User: My target is the RutC family protein UK114, and my binder is an antibody Fv.

Target sequence: MAQLERKIIETSKNTPPPPFLSQAVSFNNMLFLSGSLGISKDTNKLVEGGAASEATQAIENIKNILEAGNSNLSQVLKTTIYLKDIKDYTAVNEVYFKYFNKDPPARTAFQVAVLPMNASVEIEVIAAVGNVVTSHAKL

Starting design: VH: QVQLVQSGAEVKKPGASVKVSCKAFGYTFTFYFLHWVRQAPGQGLEWVGWIFPENGITNYAQKFQGRVTMTRDTSISTAYMELSRLRSDDTAVYYCARLAVEKGAKDIWGQGTMVTVSS VL: DIQMTQSPSSVSASVGDRVTIACRASESVVFLLNWYQQRPGKAPQLLIYAADDLESGVPSRFSGSGSGTDFTLTINSLQPEDFATYYCQQNFEFPWTFGGGTKLEIK

This is the structural model for those sequences.
Amino acid sequence: MAQLERKIIETSKNTPPPPFLSQAVSFNNMLFLSGSLGISKDTNKLVEGGAASEATQAIENIKNILEAGNSNLSQVLKTTIYLKDIKDYTAVNEVYFKYFNKDPPARTAFQVAVLPMNASVEIEVIAAVGNVVTSHAKL
Amino acid sequence: QVQLVQSGAEVKKPGASVKVSCKAFGYTFTFYFLHWVRQAPGQGLEWVGWIFPENGITNYAQKFQGRVTMTRDTSISTAYMELSRLRSDDTAVYYCARLAVEKGAKDIWGQGTMVTVSS
Amino acid sequence: DIQMTQSPSSVSASVGDRVTIACRASESVVFLLNWYQQRPGKAPQLLIYAADDLESGVPSRFSGSGSGTDFTLTINSLQPEDFATYYCQQNFEFPWTFGGGTKLEIK
């Protein structure tokens, strides 16, 4: 009888999570990350410079969590981008394209009323764990 | 004093290739996307694509896919656009630009490079 | 690709006049619509970012409005230096696309 594992993922490369959430949880070769803000581990504060700077730091934080969960950016299946202001969409896209530029994941992006810490952007990711082969579906 | 300085005018025959250069001054070349935009005589503006100089990743408009190649040399802060299999309707001024993508940012445009394709 | 349609293609006006230029996107660009001014022989200059945000140094007689698919550039009390060609441009999705331009000529 096979027992399924729900694994709590944590890395010290990022700020510690608050007690009511995990940085990520893996299950069934899937990795579910908490939404990431542009928080610097060195200051425990949002990086300065607005949405583009926050998006960069958020994705670097995501990379650290993916590594801890035996994954990487090329194995991301879905991204969800929460924007404080939709006028930052193009600036955040420029950052996003630096990281997700080959066979990009499925994606949703939209404006929200307020983000934690009054952030300009939050990015949520679902990824595959382990050794993954990417292929293109035939029409 | 931030500026983009482009190479000089070119005259080419149909079927040839052209390579236009764009040298950046006064800012960190690798931090920003660099765009190429063209304008045929008496016509509007047409986006060709971009390059991110730090890692060389590019994105081209579908119309130019397979004919355009954007590269850079980070040691001299210079970007290049090469367009092959030239046709008479490729006659245009070609601009490089660092385009604003957020409030408060400023556009920086090169002076333009006239490329004339004639038989 | 998102196609941008400008109207009119040209306008003849006098100093002091009010001019309105329209831009329509073939699909929604939300607010991500820029306006450029281009003088003969010069590179384009950004006037308005994201529908209604004036660039620094742009006179307050310029204003932008609209969202979704329909956008407007308004120039109140035209000045001699405003006679140029105006382009709208969407930067919502690649390829970024420009309108066909509106040439503003002195009457």

Where does the antibody sit?

Reply: On a mostly helical patch running from target Ile86 to Lys98, plus Asn101 in a loop. All structures and outcomes here are computed predictions, not measurements. Numbering is sequential along each chain rather than following an antibody scheme.

User: If light-chain phenylalanine 94 to tyrosine goes in, is the complex more or less stable?

Reply: More stable, by prediction, making this candidate the running best. Either ring in CDR-L3 rests against target Phe97, while light-chain Asn91 stops packing against target Thr90. These contacts don't explain the added hydroxyl's benefit.

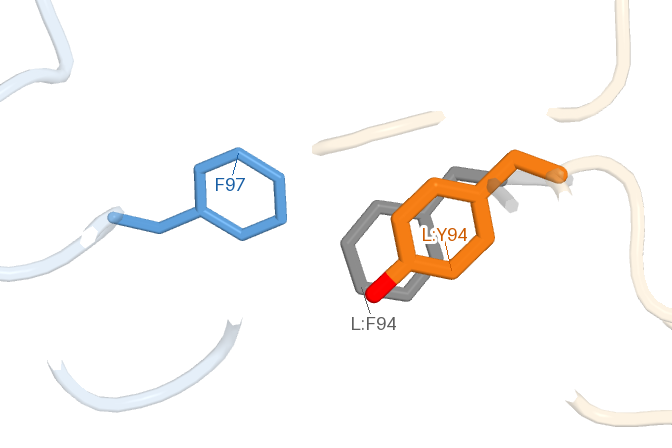
Light-chain phenylalanine 94 (gray) to tyrosine (orange), with target Phe97 (blue). Only one of the repeated predictions is pictured each time, with dashes for its possible hydrogen bonds; the text counts only contacts that most of the models share.

User: Does binding get worse or better with heavy-chain valine 101 to phenylalanine?

Reply: Far worse, the prediction says. This CDR-H3 valine nestles against target Thr90, Ala91 and Glu94, whereas the phenylalanine version cannot be placed reliably. The ring is probably too large, and valine stays.

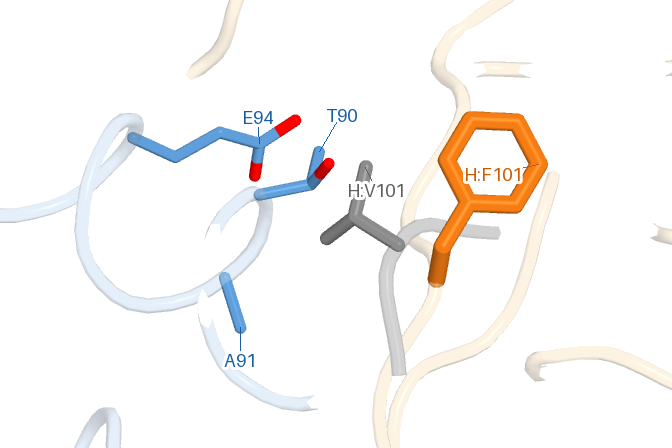
Heavy-chain valine 101 to phenylalanine, with target Thr90, Ala91 and Glu94.

User: Would you expect light-chain phenylalanine 31 to leucine to help engagement?

Reply: Yes, it is expected to help, and it joins the running best. Both CDR-L1 residues touch target Ile86 and Lys87, and light-chain Asn91 regains its packing against target Thr90. Leucine may fit more easily while remaining hydrophobic.

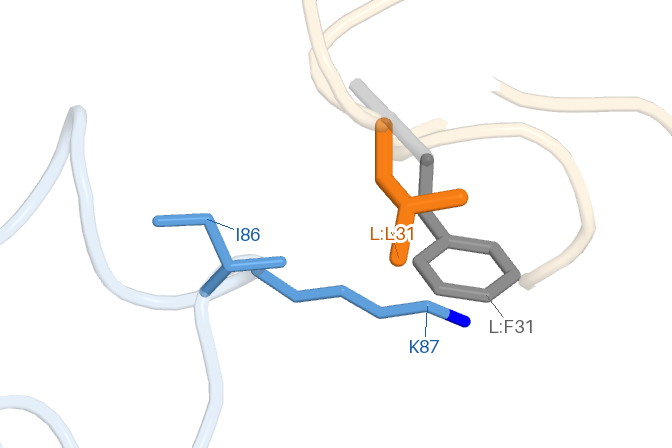
Light-chain phenylalanine 31 to leucine, with target Ile86 and Lys87.

User: What's the verdict on light-chain leucine 31 to asparagine?

Reply: Unfavorable: weaker predicted binding, so leucine stays. Asparagine keeps target Lys87 but loses Ile86, and light-chain Ala50 loses its backbone hydrogen bond to that lysine. A polar amide probably makes a poor neighbor for isoleucine.

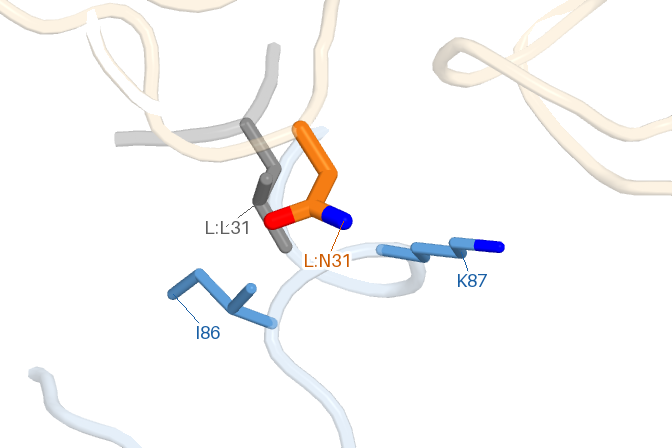
Light-chain leucine 31 to asparagine, with target Ile86 and Lys87.

User: Heavy-chain valine 101 to threonine with heavy-chain glutamate 102 to serine would impair recognition. True?

Reply: Not true; predicted recognition stays about steady, and neither is kept. Threonine, shaped like valine, holds the same contacts and hydrogen-bonds to target Glu94, but the bond from light-chain Ala50 to target Lys87 disappears. Either residue at heavy-chain 102 only grazes target Ala52 and Ala91.

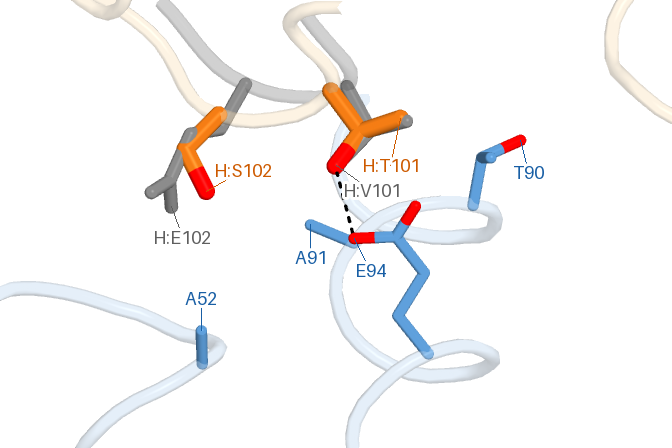
Heavy-chain valine 101 to threonine and glutamate 102 to serine, with target Ala52, Thr90, Ala91 and Glu94.

User: With light-chain leucine 31 to alanine and light-chain asparagine 91 to tyrosine, is the complex more or less stable?

Reply: About equally stable as modelled, so the running best stands. The short alanine reaches target Lys87 but not Ile86. In CDR-L3, tyrosine preserves asparagine's packing and backbone hydrogen bond with target Thr90. The substitutions could be neutral or could offset each other.

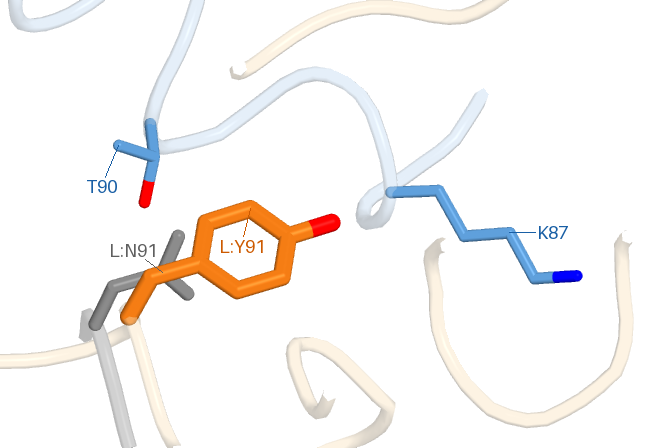
Light-chain asparagine 91 to tyrosine, with target Lys87 and Thr90.

User: Is binding worse or better with heavy-chain valine 101 to tyrosine plus light-chain aspartate 53 to tyrosine?

Reply: Far worse, by prediction, and both are dropped. Heavy-chain Tyr101 finds no lasting hold on the target. In CDR-L2, mere packing replaces a salt bridge to target Lys87, which also loses its bond to light-chain Ala50. Both substitutions may hurt, though the earlier phenylalanine suggests a ring at heavy-chain 101 is enough.

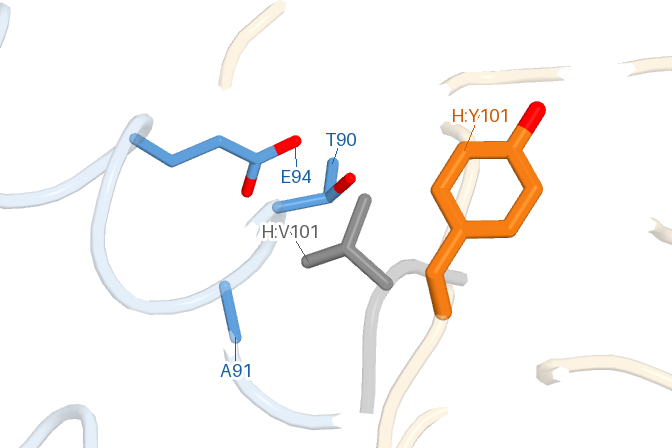
Heavy-chain valine 101 to tyrosine, with target Thr90, Ala91 and Glu94.

User: Should heavy-chain phenylalanine 52 to valine help engagement?

Reply: No, modelled engagement seems unaffected, and phenylalanine stays. Its CDR-H2 ring lies against target Lys98, which valine hardly reaches, so that packing apparently contributes little.

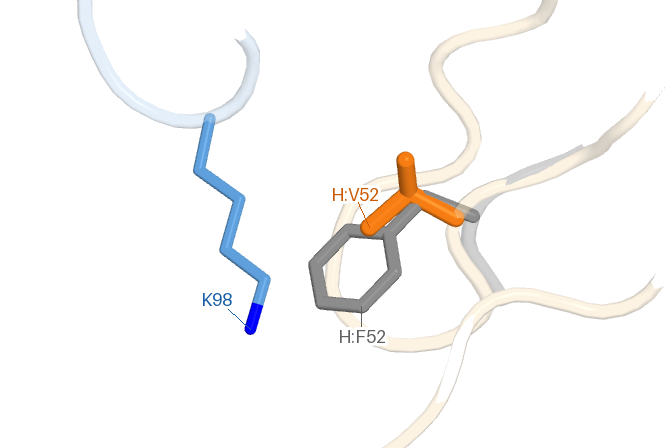
Heavy-chain phenylalanine 52 to valine, with target Lys98.

User: What's the verdict on heavy-chain tryptophan 50 to isoleucine with light-chain leucine 31 to tyrosine?

Reply: Indifferent: no real predicted change, so neither is adopted. Isoleucine gives up tryptophan's contact with target Phe97 and only brushes Glu94, but heavy-chain Phe33 now meets Phe97, perhaps compensating. Tyrosine retains leucine's contacts with target Ile86 and Lys87.

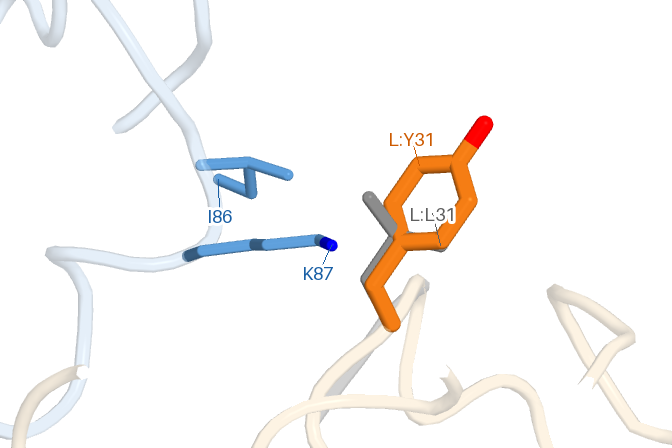
Light-chain leucine 31 to tyrosine, with target Ile86 and Lys87.

User: Heavy-chain phenylalanine 31 to aspartate with light-chain asparagine 91 to tyrosine would impair recognition. True?

Reply: Not true; predicted recognition improves, and both enter the running best. Like the ring before it, the CDR-H1 aspartate only skims target Lys98, though their opposite charges may attract. Tyrosine keeps the contacts with target Thr90. Meanwhile, light-chain Leu31 loses target Ile86, and light-chain Ala50 its bond to target Lys87. The contacts leave the gain unexplained, and neither substitution can be credited alone.

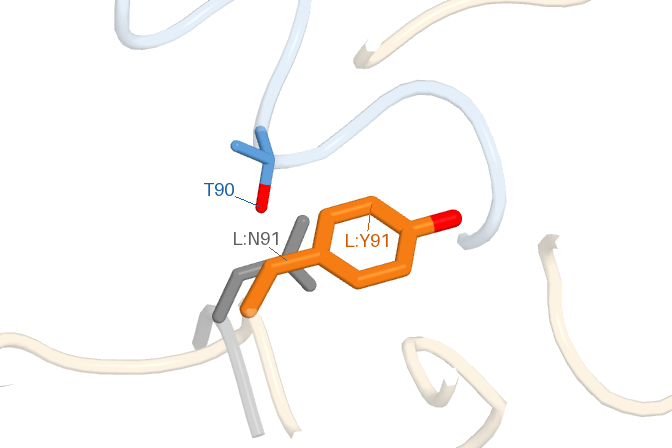
Light-chain asparagine 91 to tyrosine, with target Thr90.

User: If light-chain valine 30 to phenylalanine and light-chain tyrosine 91 to histidine go in, is the complex more or less stable?

Reply: More stable, as computed, and this candidate becomes the running best. Phenylalanine offers target Ile86 a larger hydrophobic partner than valine. Histidine keeps the backbone bond to target Thr90 and trades packing for a side-chain hydrogen bond. Heavy-chain Val101 gains a backbone hydrogen bond with target Ala91, and light-chain Leu31 recovers target Ile86. Either substitution, or both, may be responsible.

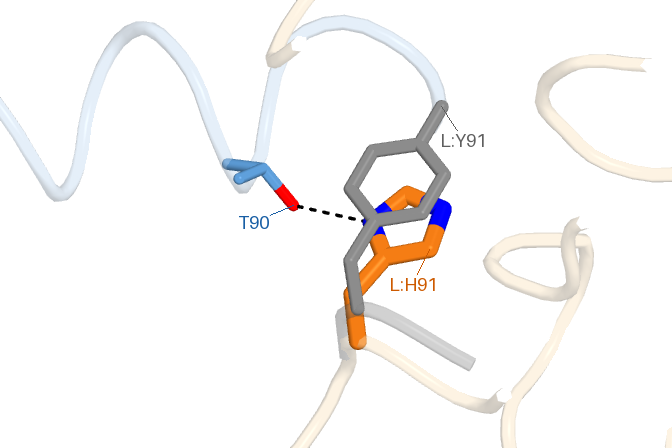
Light-chain tyrosine 91 to histidine, with target Thr90.

User: Does binding get worse or better with light-chain aspartate 52 to glutamine and light-chain tyrosine 94 to tryptophan?

Reply: Worse, the prediction says, so neither is kept. Neutral glutamine forfeits the salt bridge and scarcely meets target Lys87, while tryptophan, like tyrosine, sits against target Phe97. The lost charge is a plausible cause, but the larger ring could also matter.

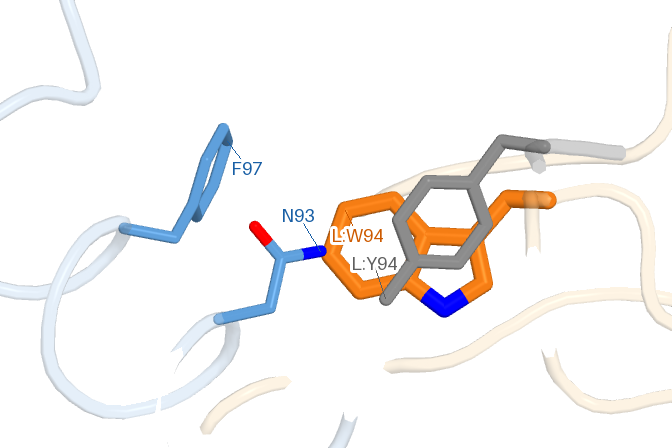
Light-chain tyrosine 94 to tryptophan, with target Asn93 and Phe97.

User: Would you expect heavy-chain phenylalanine 33 to tryptophan plus heavy-chain isoleucine 57 to valine to help?

Reply: No, the pair is expected to hinder engagement and is dropped. Tryptophan keeps target Glu94 and Lys98 and adds Phe97, while the CDR-H2 valine touches target Phe97 instead of Asn101. Crowding or the lost loop contact might be the cost.

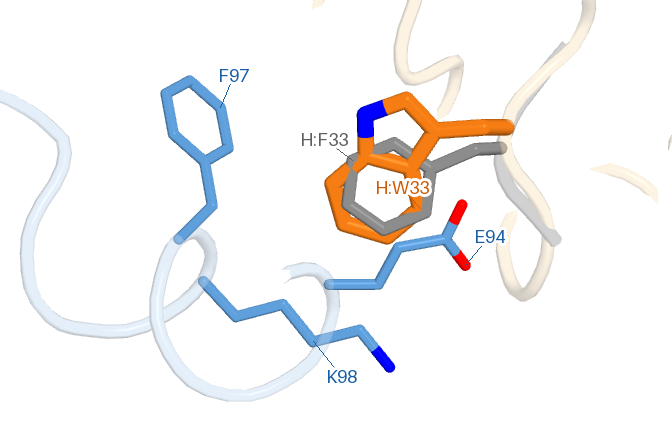
Heavy-chain phenylalanine 33 to tryptophan, with target Glu94, Phe97 and Lys98.

User: What's the verdict on heavy-chain phenylalanine 52 to tyrosine?

Reply: Indifferent: predicted binding is much the same, and the running best stands. Either ring leans on target Lys98, and heavy-chain Phe33 picks up target Phe97 without evident benefit.

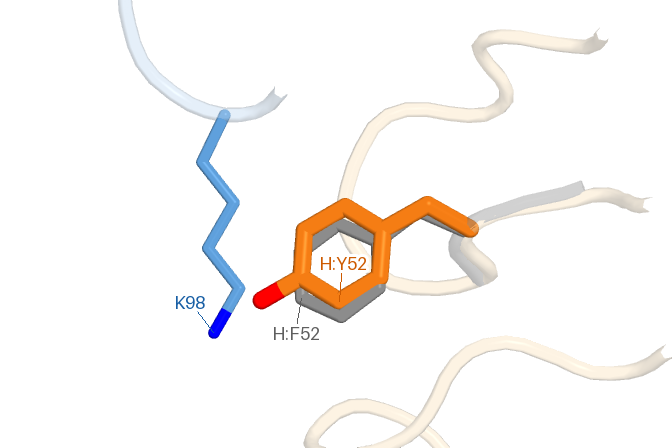
Heavy-chain phenylalanine 52 to tyrosine, with target Lys98.

User: Pairing heavy-chain phenylalanine 52 to tyrosine with heavy-chain glutamate 102 to serine would impair recognition. True?

Reply: Not true; modelled recognition holds about steady, and neither carries forward. The ring still meets target Lys98, and serine, like glutamate, only grazes target Ala91, suggesting a peripheral position.

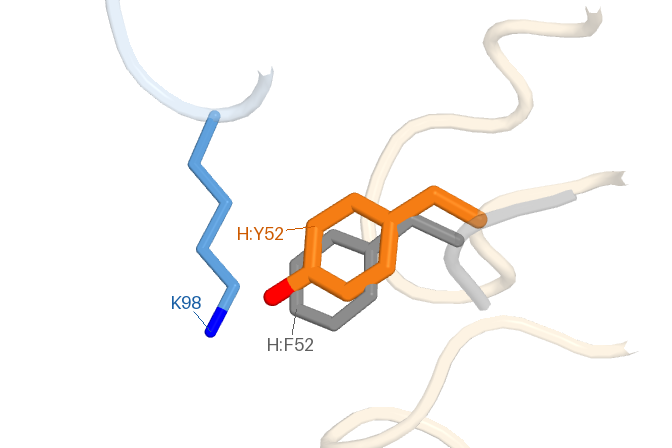
Heavy-chain phenylalanine 52 to tyrosine, beside target Lys98.

User: With light-chain leucine 32 to phenylalanine, is the complex more or less stable?

Reply: Far less stable, by prediction, so leucine stays. It fits against target Ile86, Lys87 and Tyr89, whereas phenylalanine loses Lys87. Light-chain Phe30 and Leu31 both lose target Ile86, and heavy-chain Glu102 presses on target Ala91 and nears the like-charged Asp88. The bulkier ring probably shifts the whole interface.

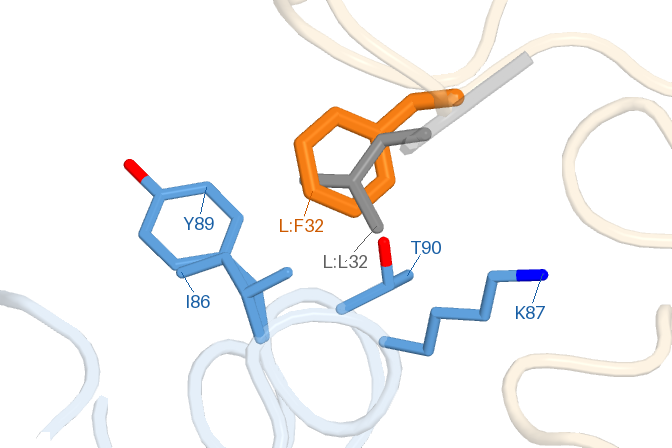
Light-chain leucine 32 to phenylalanine, with target Ile86, Lys87, Tyr89 and Thr90.

User: Which candidate is best overall?

Reply: The one carrying heavy-chain Asp31 and light-chain Phe30, Leu31, His91 and Tyr94. Its predicted binding is far better than the starting design's, and its interface is modelled with confidence.

Final design: VH: QVQLVQSGAEVKKPGASVKVSCKAFGYTFTDYFLHWVRQAPGQGLEWVGWIFPENGITNYAQKFQGRVTMTRDTSISTAYMELSRLRSDDTAVYYCARLAVEKGAKDIWGQGTMVTVSS VL: DIQMTQSPSSVSASVGDRVTIACRASESVFLLLNWYQQRPGKAPQLLIYAADDLESGVPSRFSGSGSGTDFTLTINSLQPEDFATYYCQQHFEYPWTFGGGTKLEIK

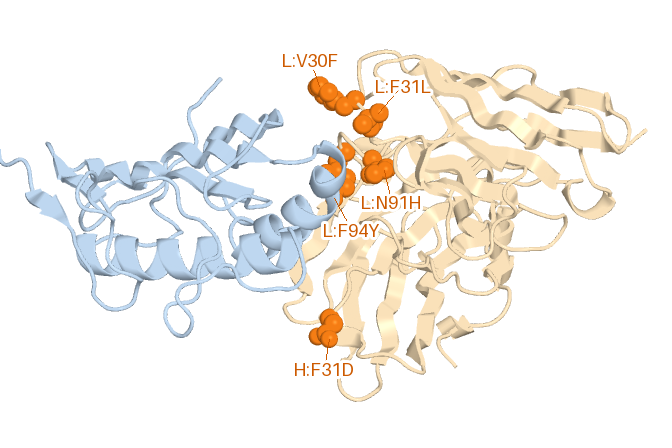
The final complex, with the target pale blue, the binder pale orange and side chains that differ from the start as orange spheres.

User: What does this target want from a binder?

Reply: The predictions favor close-fitting side chains at the core: a small branched valine or threonine at heavy-chain 101 against target Thr90, Ala91 and Glu94, and leucine at light-chain 32 against target Ile86, Lys87 and Tyr89. Aromatic rings at either position accompany the largest predicted losses.

Around that core, they favor leucine over phenylalanine or asparagine at light-chain 31, and tyrosine at light-chain 94 against target Phe97. Paired substitutions suggest, less firmly, keeping light-chain Asp52 and Asp53 for target Lys87, giving target Ile86 a phenylalanine at light-chain 30, and giving target Thr90 a hydrogen-bonding histidine at light-chain 91. Heavy-chain 52 and 102 appear tolerant, while heavy-chain Trp33 combined with Val57 is disfavored.